Mutating a nanobody against the archaeal UPF0215 protein GF325_03705

Target sequence: MIRSFKPGLQVVGIDDAMHEREDKHTELAFVFCKGTRIEHFLHASIEVDGMDATGVILKKLQDQPACRWFRLIMLHGITVGGFNVVDITQLSRELGTPIIAVTENTPDGDSMLEAVTHVPGGNTKLGYIKQAGELHAVKTKFGKNPVYFHVKGMEVPLAKQYLRKFSIRSKLPECVLLAHVIATGL

Starting nanobody: QVQLVESGGGLVQAGGSLRLSCAASGFTFGILSMGWYRQAPGKEREFVAAIRWITGRTYYADSVKGRFTISRDNAKNTVYLQMNSLKPEDTAVYYCAVAVLLNPRGEAALQYWGQGTQVTVSS

Co-folded model of the target and the binder:
């Protein structure tokens, strides 16, 4: 259990690659950091609008020799590869690791719910969205507007502290920014 | 310091071909992507083609699909743009772009631009 802010905490940042309309698959980037310093990265394929993102993330992180060394997972939102929705409750429980899913914008709830009805597994995906729980806000030192996040497996004030402290050049925490950047090469 | 060396531009008649090249150097981490943009006089710079360096996936603007081919030589950190069936509307300054991870601390990639090479397609 993380009880305090640790500037060198080993964290994993996750974001998806851009995809073309015709693509059946896209990539997730996994960036492993000690605090805000990148150590290495991995990637794995997921289905656009699929149901496999949670399982792909689980397997990728569980298969790592150092999987027990990272202490916090930071996702760029809970929807990846279009509407392949991540069950952050299951991930946090199965990995025994806290998860922060952060985005720069509040989702338009009605628009997201409508869009989900157009993809396979919509009811299950709606369940994952509802289980993600309350959307919290925190202002970092970048930009006028806060970032928004879901959190599992850690206290909200501590999650806010990590988001503020690990955001060193962007509204997003460094590991998520680096995942986004590396995903441009996938 | 990251540097881009562009070559291969020039004057060509409509229907002709040109091959652009761009070599990247002066970075301490690998390339994430390389590509080409173009800017005609009085217009905004527009995307032409890119290659995702880790996977090798290629992307093209609709206006050039089927006519232009982007390719790379990993060993030389060089990207190429083969431009076939050229049209007068392809006339522009073509800019090479690279995204790299610059420092050993793994800080976010910066995008670098070449100085540009003129491509002129006469009718």
């Amino acid at each position: 259990m993380i009880r305090s802010f640790k500037p060198g905490l080993q964290v994993v940042g996750i974001d998806d690659a851009m995809h073309e309309r015709e693509d059946k698959h896209t990539e997730l980037a996994f960036v492993f950091c000690k605090g805000t310093r990148i150590e290495h990265f991995l990637h794995a394929s997921i289905e656009v609008d699929g149901m496999d993102a949670t399982g792909v993330i689980l397997k990728k992180l569980q298969d790592q020799p150092a999987c027990r060394w990272f202490r916090l997972i930071m996702l760029h939102g809970i929807t990846v590869g279009g509407f392949n929705v991540v069950d952050i409750t299951q991930l946090s429980r199965e990995l025994g690791t806290p998860i922060i899913a952060v985005t720069e914008n509040t989702p338009d709830g009605d628009s997201m719910l409508e869009a989900v009805t157009h993809v396979p597994g919509g009811n299950t995906k709606l369940g994952y969205i509802k289980q993600a729980g309350e959307l919290h806000a925190v202002k970092t030192k970048f930009g006028k507007n806060p970032v928004y996040f879901h959190v599992k497996g850690m206290e909200v004030p501590l999650a806010k502290q990590y988001l503020r402290k690990f955001s060193i050049r962007s509204k997003l925490p460094e590991c998520v920014l680096l995942a986004h950047v590396i995903a441009t090469g996938l | 310091q990251v540097q881009l060396v562009e070559s291969g531009g020039g004057l060509v008649q409509a229907g002709g071909s040109l091959r652009l090249s761009c070599a990247a150097s002066g970075f301490t981490f690998g390339i994430l992507s390389m590509g080409w943009y173009r800017q005609a006089p009085g217009k905004e710079r527009e995307f032409v083609a890119a290659i995702r360096w880790i996977t090798g996936r290629t992307y093209y603007a609709d206006s050039v699909k089927g006519r232009f081919t982007i390719s790379r030589d990993n060993a030389k950190n060089t990207v190429y743009l083969q431009m076939n069936s050229l049209k007068p509307e392809d006339t522009a300054v073509y800019y090479c772009a690279v995204a790299v991870l610059l420092n050993p601390r793994g800080e976010a990639a910066l995008q670098y631009w070449g100085q540009g090479t003129q491509v002129t397609v006469s009718s």

The site combines the target's C-terminal helix, its last residue Leu186, a strand including Ile38 to His43, and the loop residue Arg169. At the start, the nanobody's Leu32 (CDR1) rests on target Val181 and Ile182. From CDR2, Arg52, Ile54 and Thr55 gather around target Leu186, and Arg57 forms a salt bridge with target Glu27.

Every structure and every verdict here comes from computer modelling, with no laboratory measurement behind it. Numbering is sequential along each chain and follows no antibody scheme. All mutations are in the nanobody, and each trial is compared with the parent, the best design so far.

Trial 1. What happens when CDR3 takes G106S and A108E?

Prediction: The modelled interaction gets weaker. Gly106 only grazes target Leu178, and Ala108 only grazes target Arg169. Glutamate might seem a natural partner for that arginine, but the variant has no reliable pose, and neither mutation can be blamed alone.

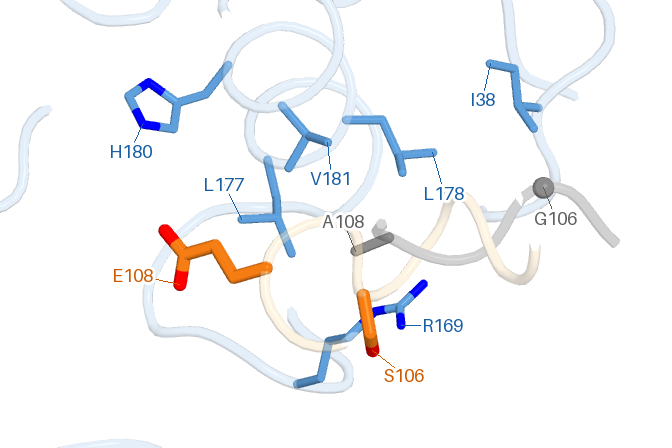
G106S and A108E overlaid on the parent's pose near target Arg169 and Leu178, with old side chains gray, new ones orange and target residues blue. The close-ups each come from a single predicted structure, whose polar contacts are dashed; only those that persist from model to model count as bonds in the text.

Trial 2. How do R52K in CDR2 and A108P in CDR3 fare together?

Prediction: The pair is a predicted gain. Lys52 keeps arginine's hydrogen bond to the backbone of target Thr184 and its packing on Gly185 and Leu186, but drops the hydrogen bond to Leu186. Pro108 lies against target Arg169, which alanine hardly reached. Proline may also stiffen the loop, though the credit cannot be divided. Both mutations are carried forward. In this new parent, Arg57 no longer pairs with target Glu27 and just brushes Leu186.

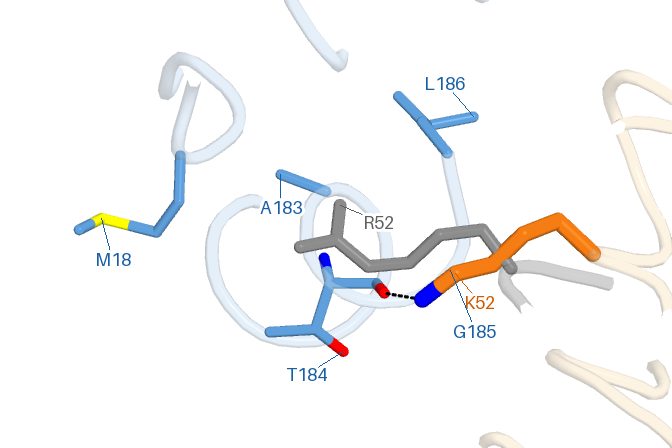
R52K beside target Thr184, Gly185 and Leu186.

Trial 3. What does L32W do in CDR1?

Prediction: It is predicted to be very harmful. The parent's Leu32 packs against Ile182 on the target helix, whereas the tryptophan variant cannot be placed with confidence. Both side chains are hydrophobic, so the likely problem is fitting a broad, rigid ring system against the helix.

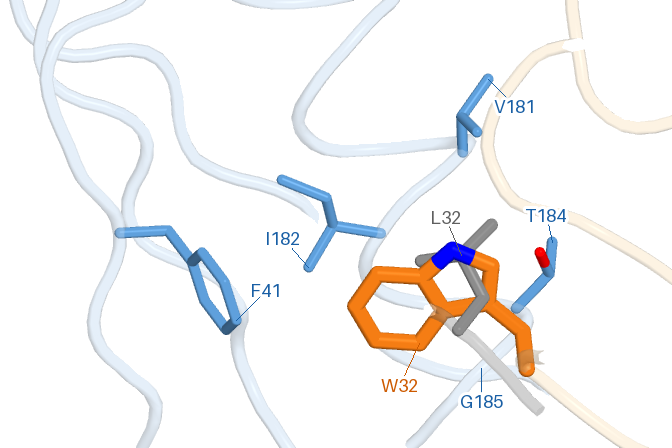
L32W near target Val181, Ile182 and Gly185.

Trial 4. What follows from F29V in CDR1 with T55F in CDR2?

Prediction: A large predicted loss follows. Phe29 lies across target Ile38, Glu39 and Phe41, and Thr55 touches target Leu186. No dependable pose remains. Valine may be too short to span the strand, or phenylalanine too bulky beside Leu186; the trial cannot separate these explanations.

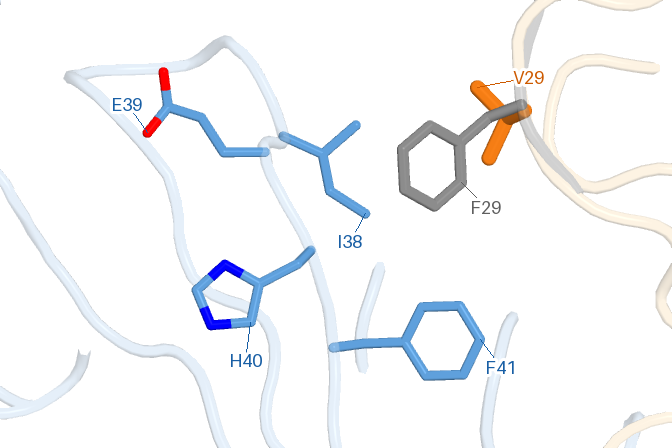
F29V overlaid on the parent's pose, by target Ile38, Glu39 and Phe41.

Trial 5. How does L32Y compare with the parent?

Prediction: It is predicted to bind much more weakly. Leucine's contact with target Ile182 gives way to an uncertain placement of the whole nanobody. Tyrosine is smaller than tryptophan, but its flat ring probably still suits this spot poorly.

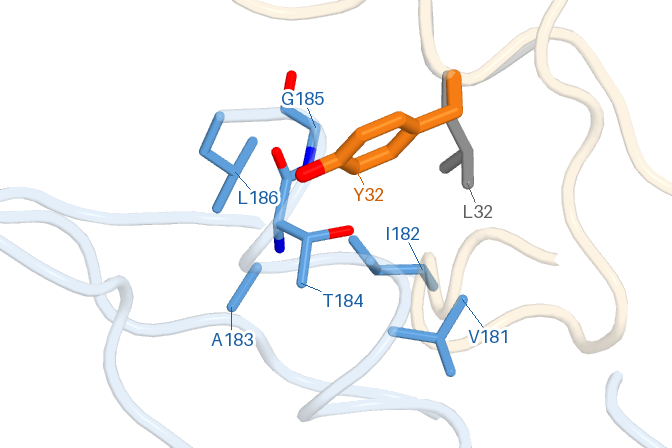
L32Y overlaid on the parent's pose, near target Val181, Ile182 and Gly185.

Trial 6. What is the effect of R57K in CDR2?

Prediction: It is predicted to be harmless, with no clear benefit. Arg57 only skims target Leu186, and lysine keeps the charge without making any lasting contact. Nanobody Leu32 adds contact with target Val181, but the result is about level, so the parent stays.

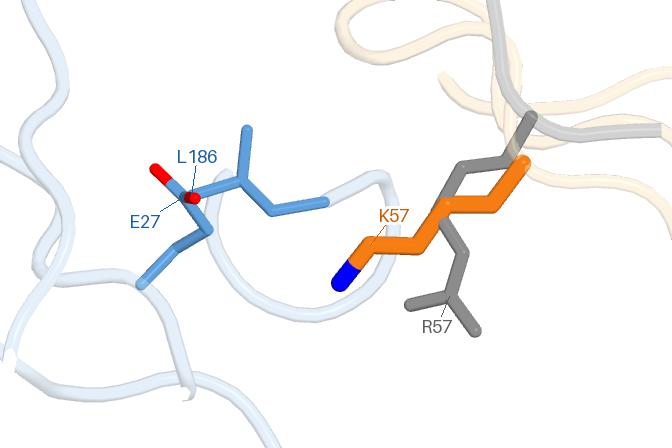
R57K with target Glu27 and Leu186.

Trial 7. What if L32Y is combined with R57P?

Prediction: The modelled interaction gets far weaker, and no trustworthy pose emerges. The residues replaced are Leu32, which sits on target Ile182, and Arg57, at the fringe near target Leu186. L32Y alone already brings a large predicted loss, so this says little about proline except that it offers no rescue.

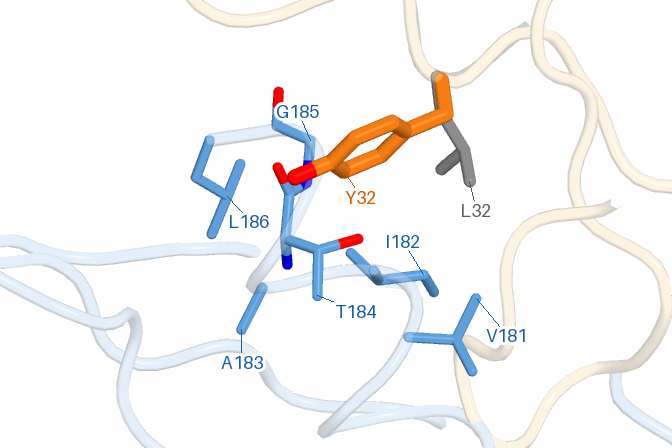
L32Y overlaid on the parent's pose, beside target Val181 to Leu186.

Trial 8. How does CDR3 respond to L101F and P108W?

Prediction: The pair is expected to hurt badly. Leu101 packs on target Val181 and Ile182, and Pro108 on target Arg169. With aromatics at both positions, the complex has no convincing arrangement. Crowding is plausible, but it could arise at either position.

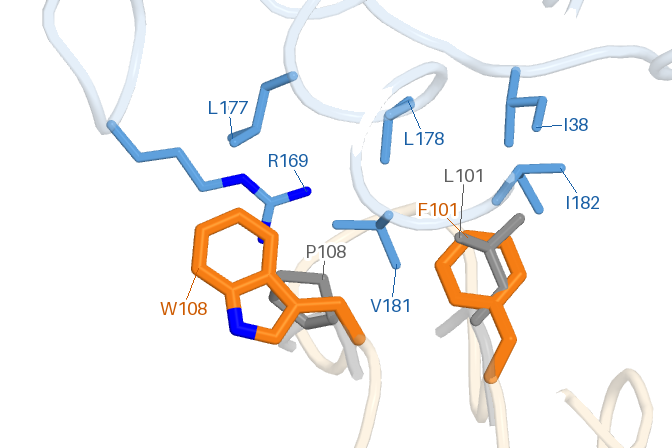
L101F and P108W near target Arg169, Leu178, Val181 and Ile182.

Trial 9. What comes of T55S in CDR2?

Prediction: Predicted binding is essentially unchanged. Serine touches target Leu186 as threonine does, and neighbouring nanobody Ile54 picks up contact with target Gly185. Threonine's methyl group appears dispensable, but removing it brings no advantage, and Thr55 is retained.

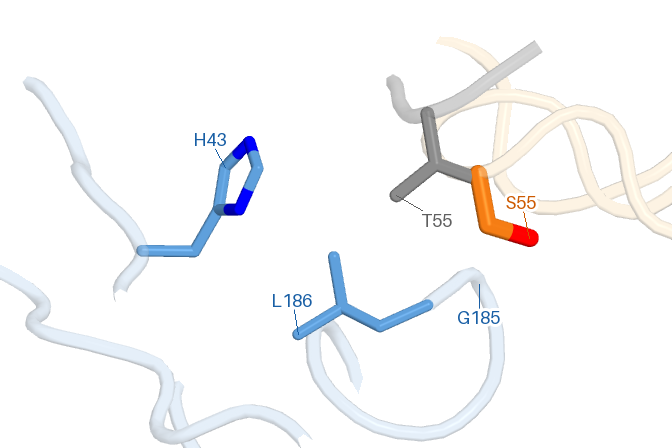
T55S near target His43, Gly185 and Leu186.

Trial 10. Where do I54Q in CDR2 and L102V in CDR3 lead?

Prediction: They lead to a large predicted loss. Ile54 nestles among target Phe41, His43 and Leu186, while Leu102 only lightly meets target Ile38, Arg169 and Leu178. The variant lacks a reliable pose. A polar amide in isoleucine's largely nonpolar niche is a reasonable suspect, though L102V may contribute.

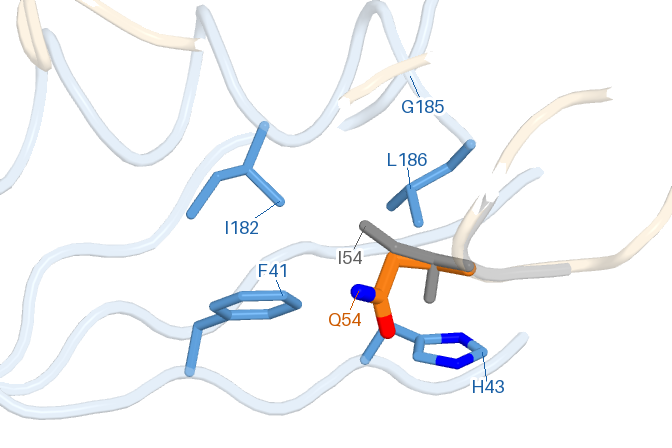
I54Q overlaid on the parent's pose, among target Phe41, His43 and Leu186.

Trial 11. What does L101M do in CDR3?

Prediction: The variant is predicted to bind more weakly. Methionine keeps leucine's contact with target Ile182 but loses Val181, and nanobody Phe29 loses target Ile38. Nanobody Ile54 gains packing and a backbone hydrogen bond with target Gly185, which does not make up the difference. A flexible, unbranched chain may fill this space less well.

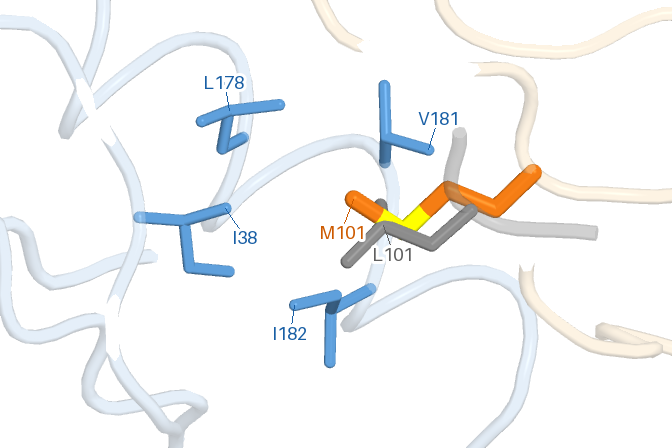
L101M near target Ile38, Val181 and Ile182.

Trial 12. How do P104R and P108G affect CDR3?

Prediction: Together they are predicted to be strongly harmful. Pro104 has no persistent target contact, whereas Pro108 leans on target Arg169. The variant's position on the target is unresolved. Removing both prolines may loosen the loop, although lost packing or the added charge could also matter.

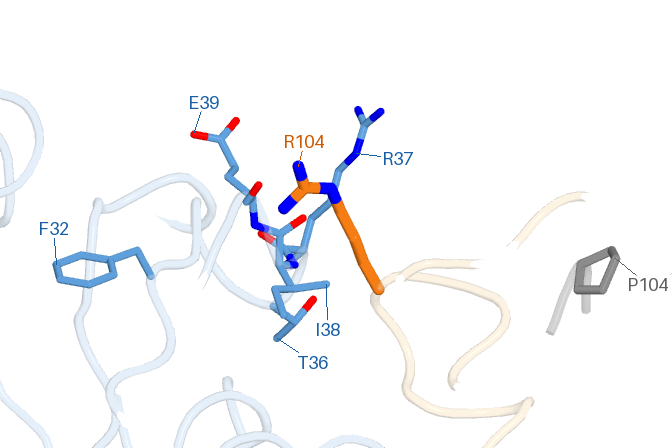
P104R overlaid on the parent's pose, near target Thr36, Arg37, Ile38 and Glu39.

Trial 13. What is the result of T55I?

Prediction: The mutation is predicted to be neutral. Isoleucine takes over threonine's contact with target Leu186, and nanobody Leu32 adds target Val181. Since serine and isoleucine both serve, position 55 seems to need neither a hydroxyl nor extra hydrophobic surface. The parent stands.

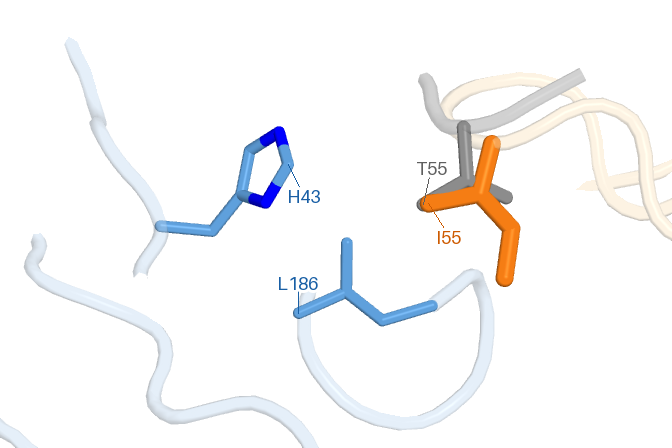
T55I beside target His43 and Leu186.

Trial 14. What happens with I54V and R57Y in CDR2?

Prediction: The modelled interaction weakens sharply, leaving no credible pose. Valine is one carbon short of the isoleucine that reaches target Phe41, His43 and Leu186. Tyrosine puts a ring where arginine had only glancing contact with Leu186. Either change, or both, could be responsible.

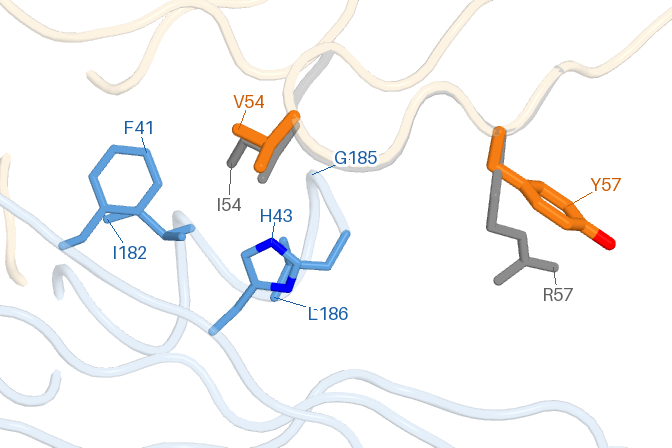
I54V and R57Y overlaid on the parent's pose, near target Phe41, His43 and Leu186.

Trial 15. How does L32F fare?

Prediction: It is expected to hurt severely. Leucine packs on target Ile182, but phenylalanine yields no secure placement. This ring has no polar group, so the shared result for all three aromatics points to size and shape as the likely cause.

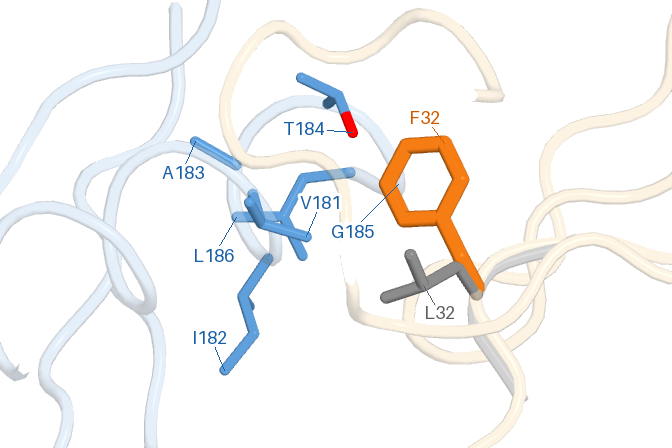
L32F overlaid on the parent's pose, near target Val181, Ile182 and Gly185.

Trial 16. What does N103T do in CDR3?

Prediction: It gives a predicted loss. Neither asparagine nor threonine makes steady contact with the target, so the contacts offer no explanation. An effect on the loop's own shape is possible.

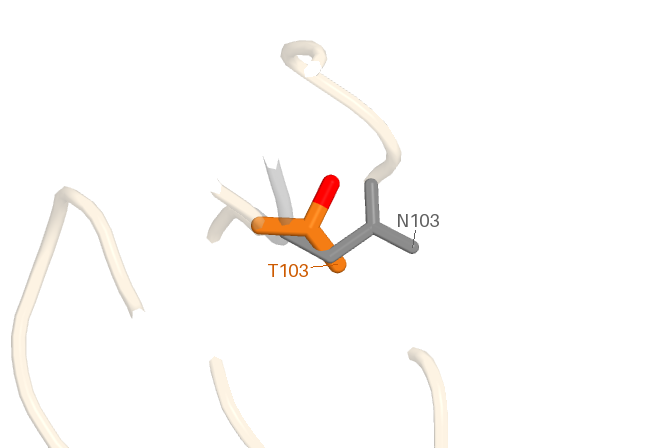
N103T, with no target residue close enough to be drawn.

Trial 17. What is the effect of L101I in CDR3?

Prediction: The variant is predicted to bind much more tightly. Isoleucine keeps leucine's contact with target Ile182 and trades Val181 for Phe41, linking helix and strand. Nanobody Leu32 now also covers target Val181 and Gly185. Isoleucine is the same size as leucine but branches nearer the backbone. Given methionine's result, shape probably matters more here than hydrophobicity alone. L101I is carried forward.

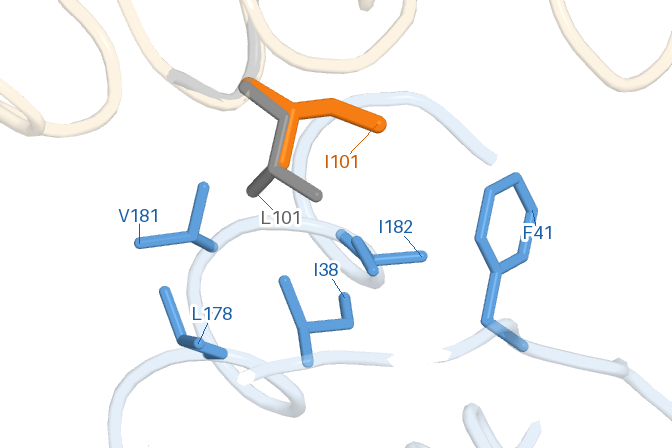
L101I among target Ile38, Phe41, Val181 and Ile182.

The best design carries R52K, L101I and A108P. It is a large predicted gain over the start, and its modelled interface is moderately confident.

Final nanobody: QVQLVESGGGLVQAGGSLRLSCAASGFTFGILSMGWYRQAPGKEREFVAAIKWITGRTYYADSVKGRFTISRDNAKNTVYLQMNSLKPEDTAVYYCAVAVILNPRGEPALQYWGQGTQVTVSS

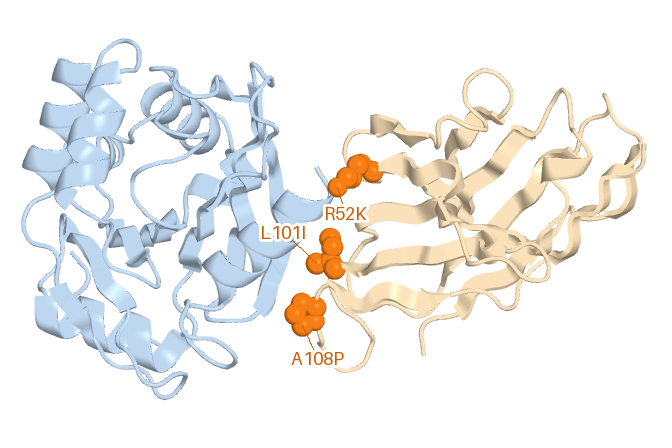
The final complex, with the target pale blue, the nanobody pale orange and side chains that differ from the start as orange spheres.

The predictions favor a closely fitted hydrophobic core on this target. The clearest preferences are leucine at nanobody position 32, against target Val181, Ile182 and Gly185, and isoleucine at 101, against target Phe41 and Ile182. Aromatic Phe29 covers the target strand, and aliphatic Ile54 meets target Phe41, His43 and Leu186. Both look worth keeping, although each is changed only alongside another mutation.

Around that core, the predictions favor Lys52, which hydrogen bonds to the target backbone at Thr184, together with Pro108 against target Arg169. Nanobody Gly106 also hydrogen bonds through its backbone to Arg169, and Ala109 packs on target Val181. Position 55 accepts serine, threonine or isoleucine, and 57 accepts arginine or lysine. The models argue against aromatics at 32, methionine at 101 and threonine at 103 and, less specifically, against adding bulk at both 101 and 108 or removing both CDR3 prolines.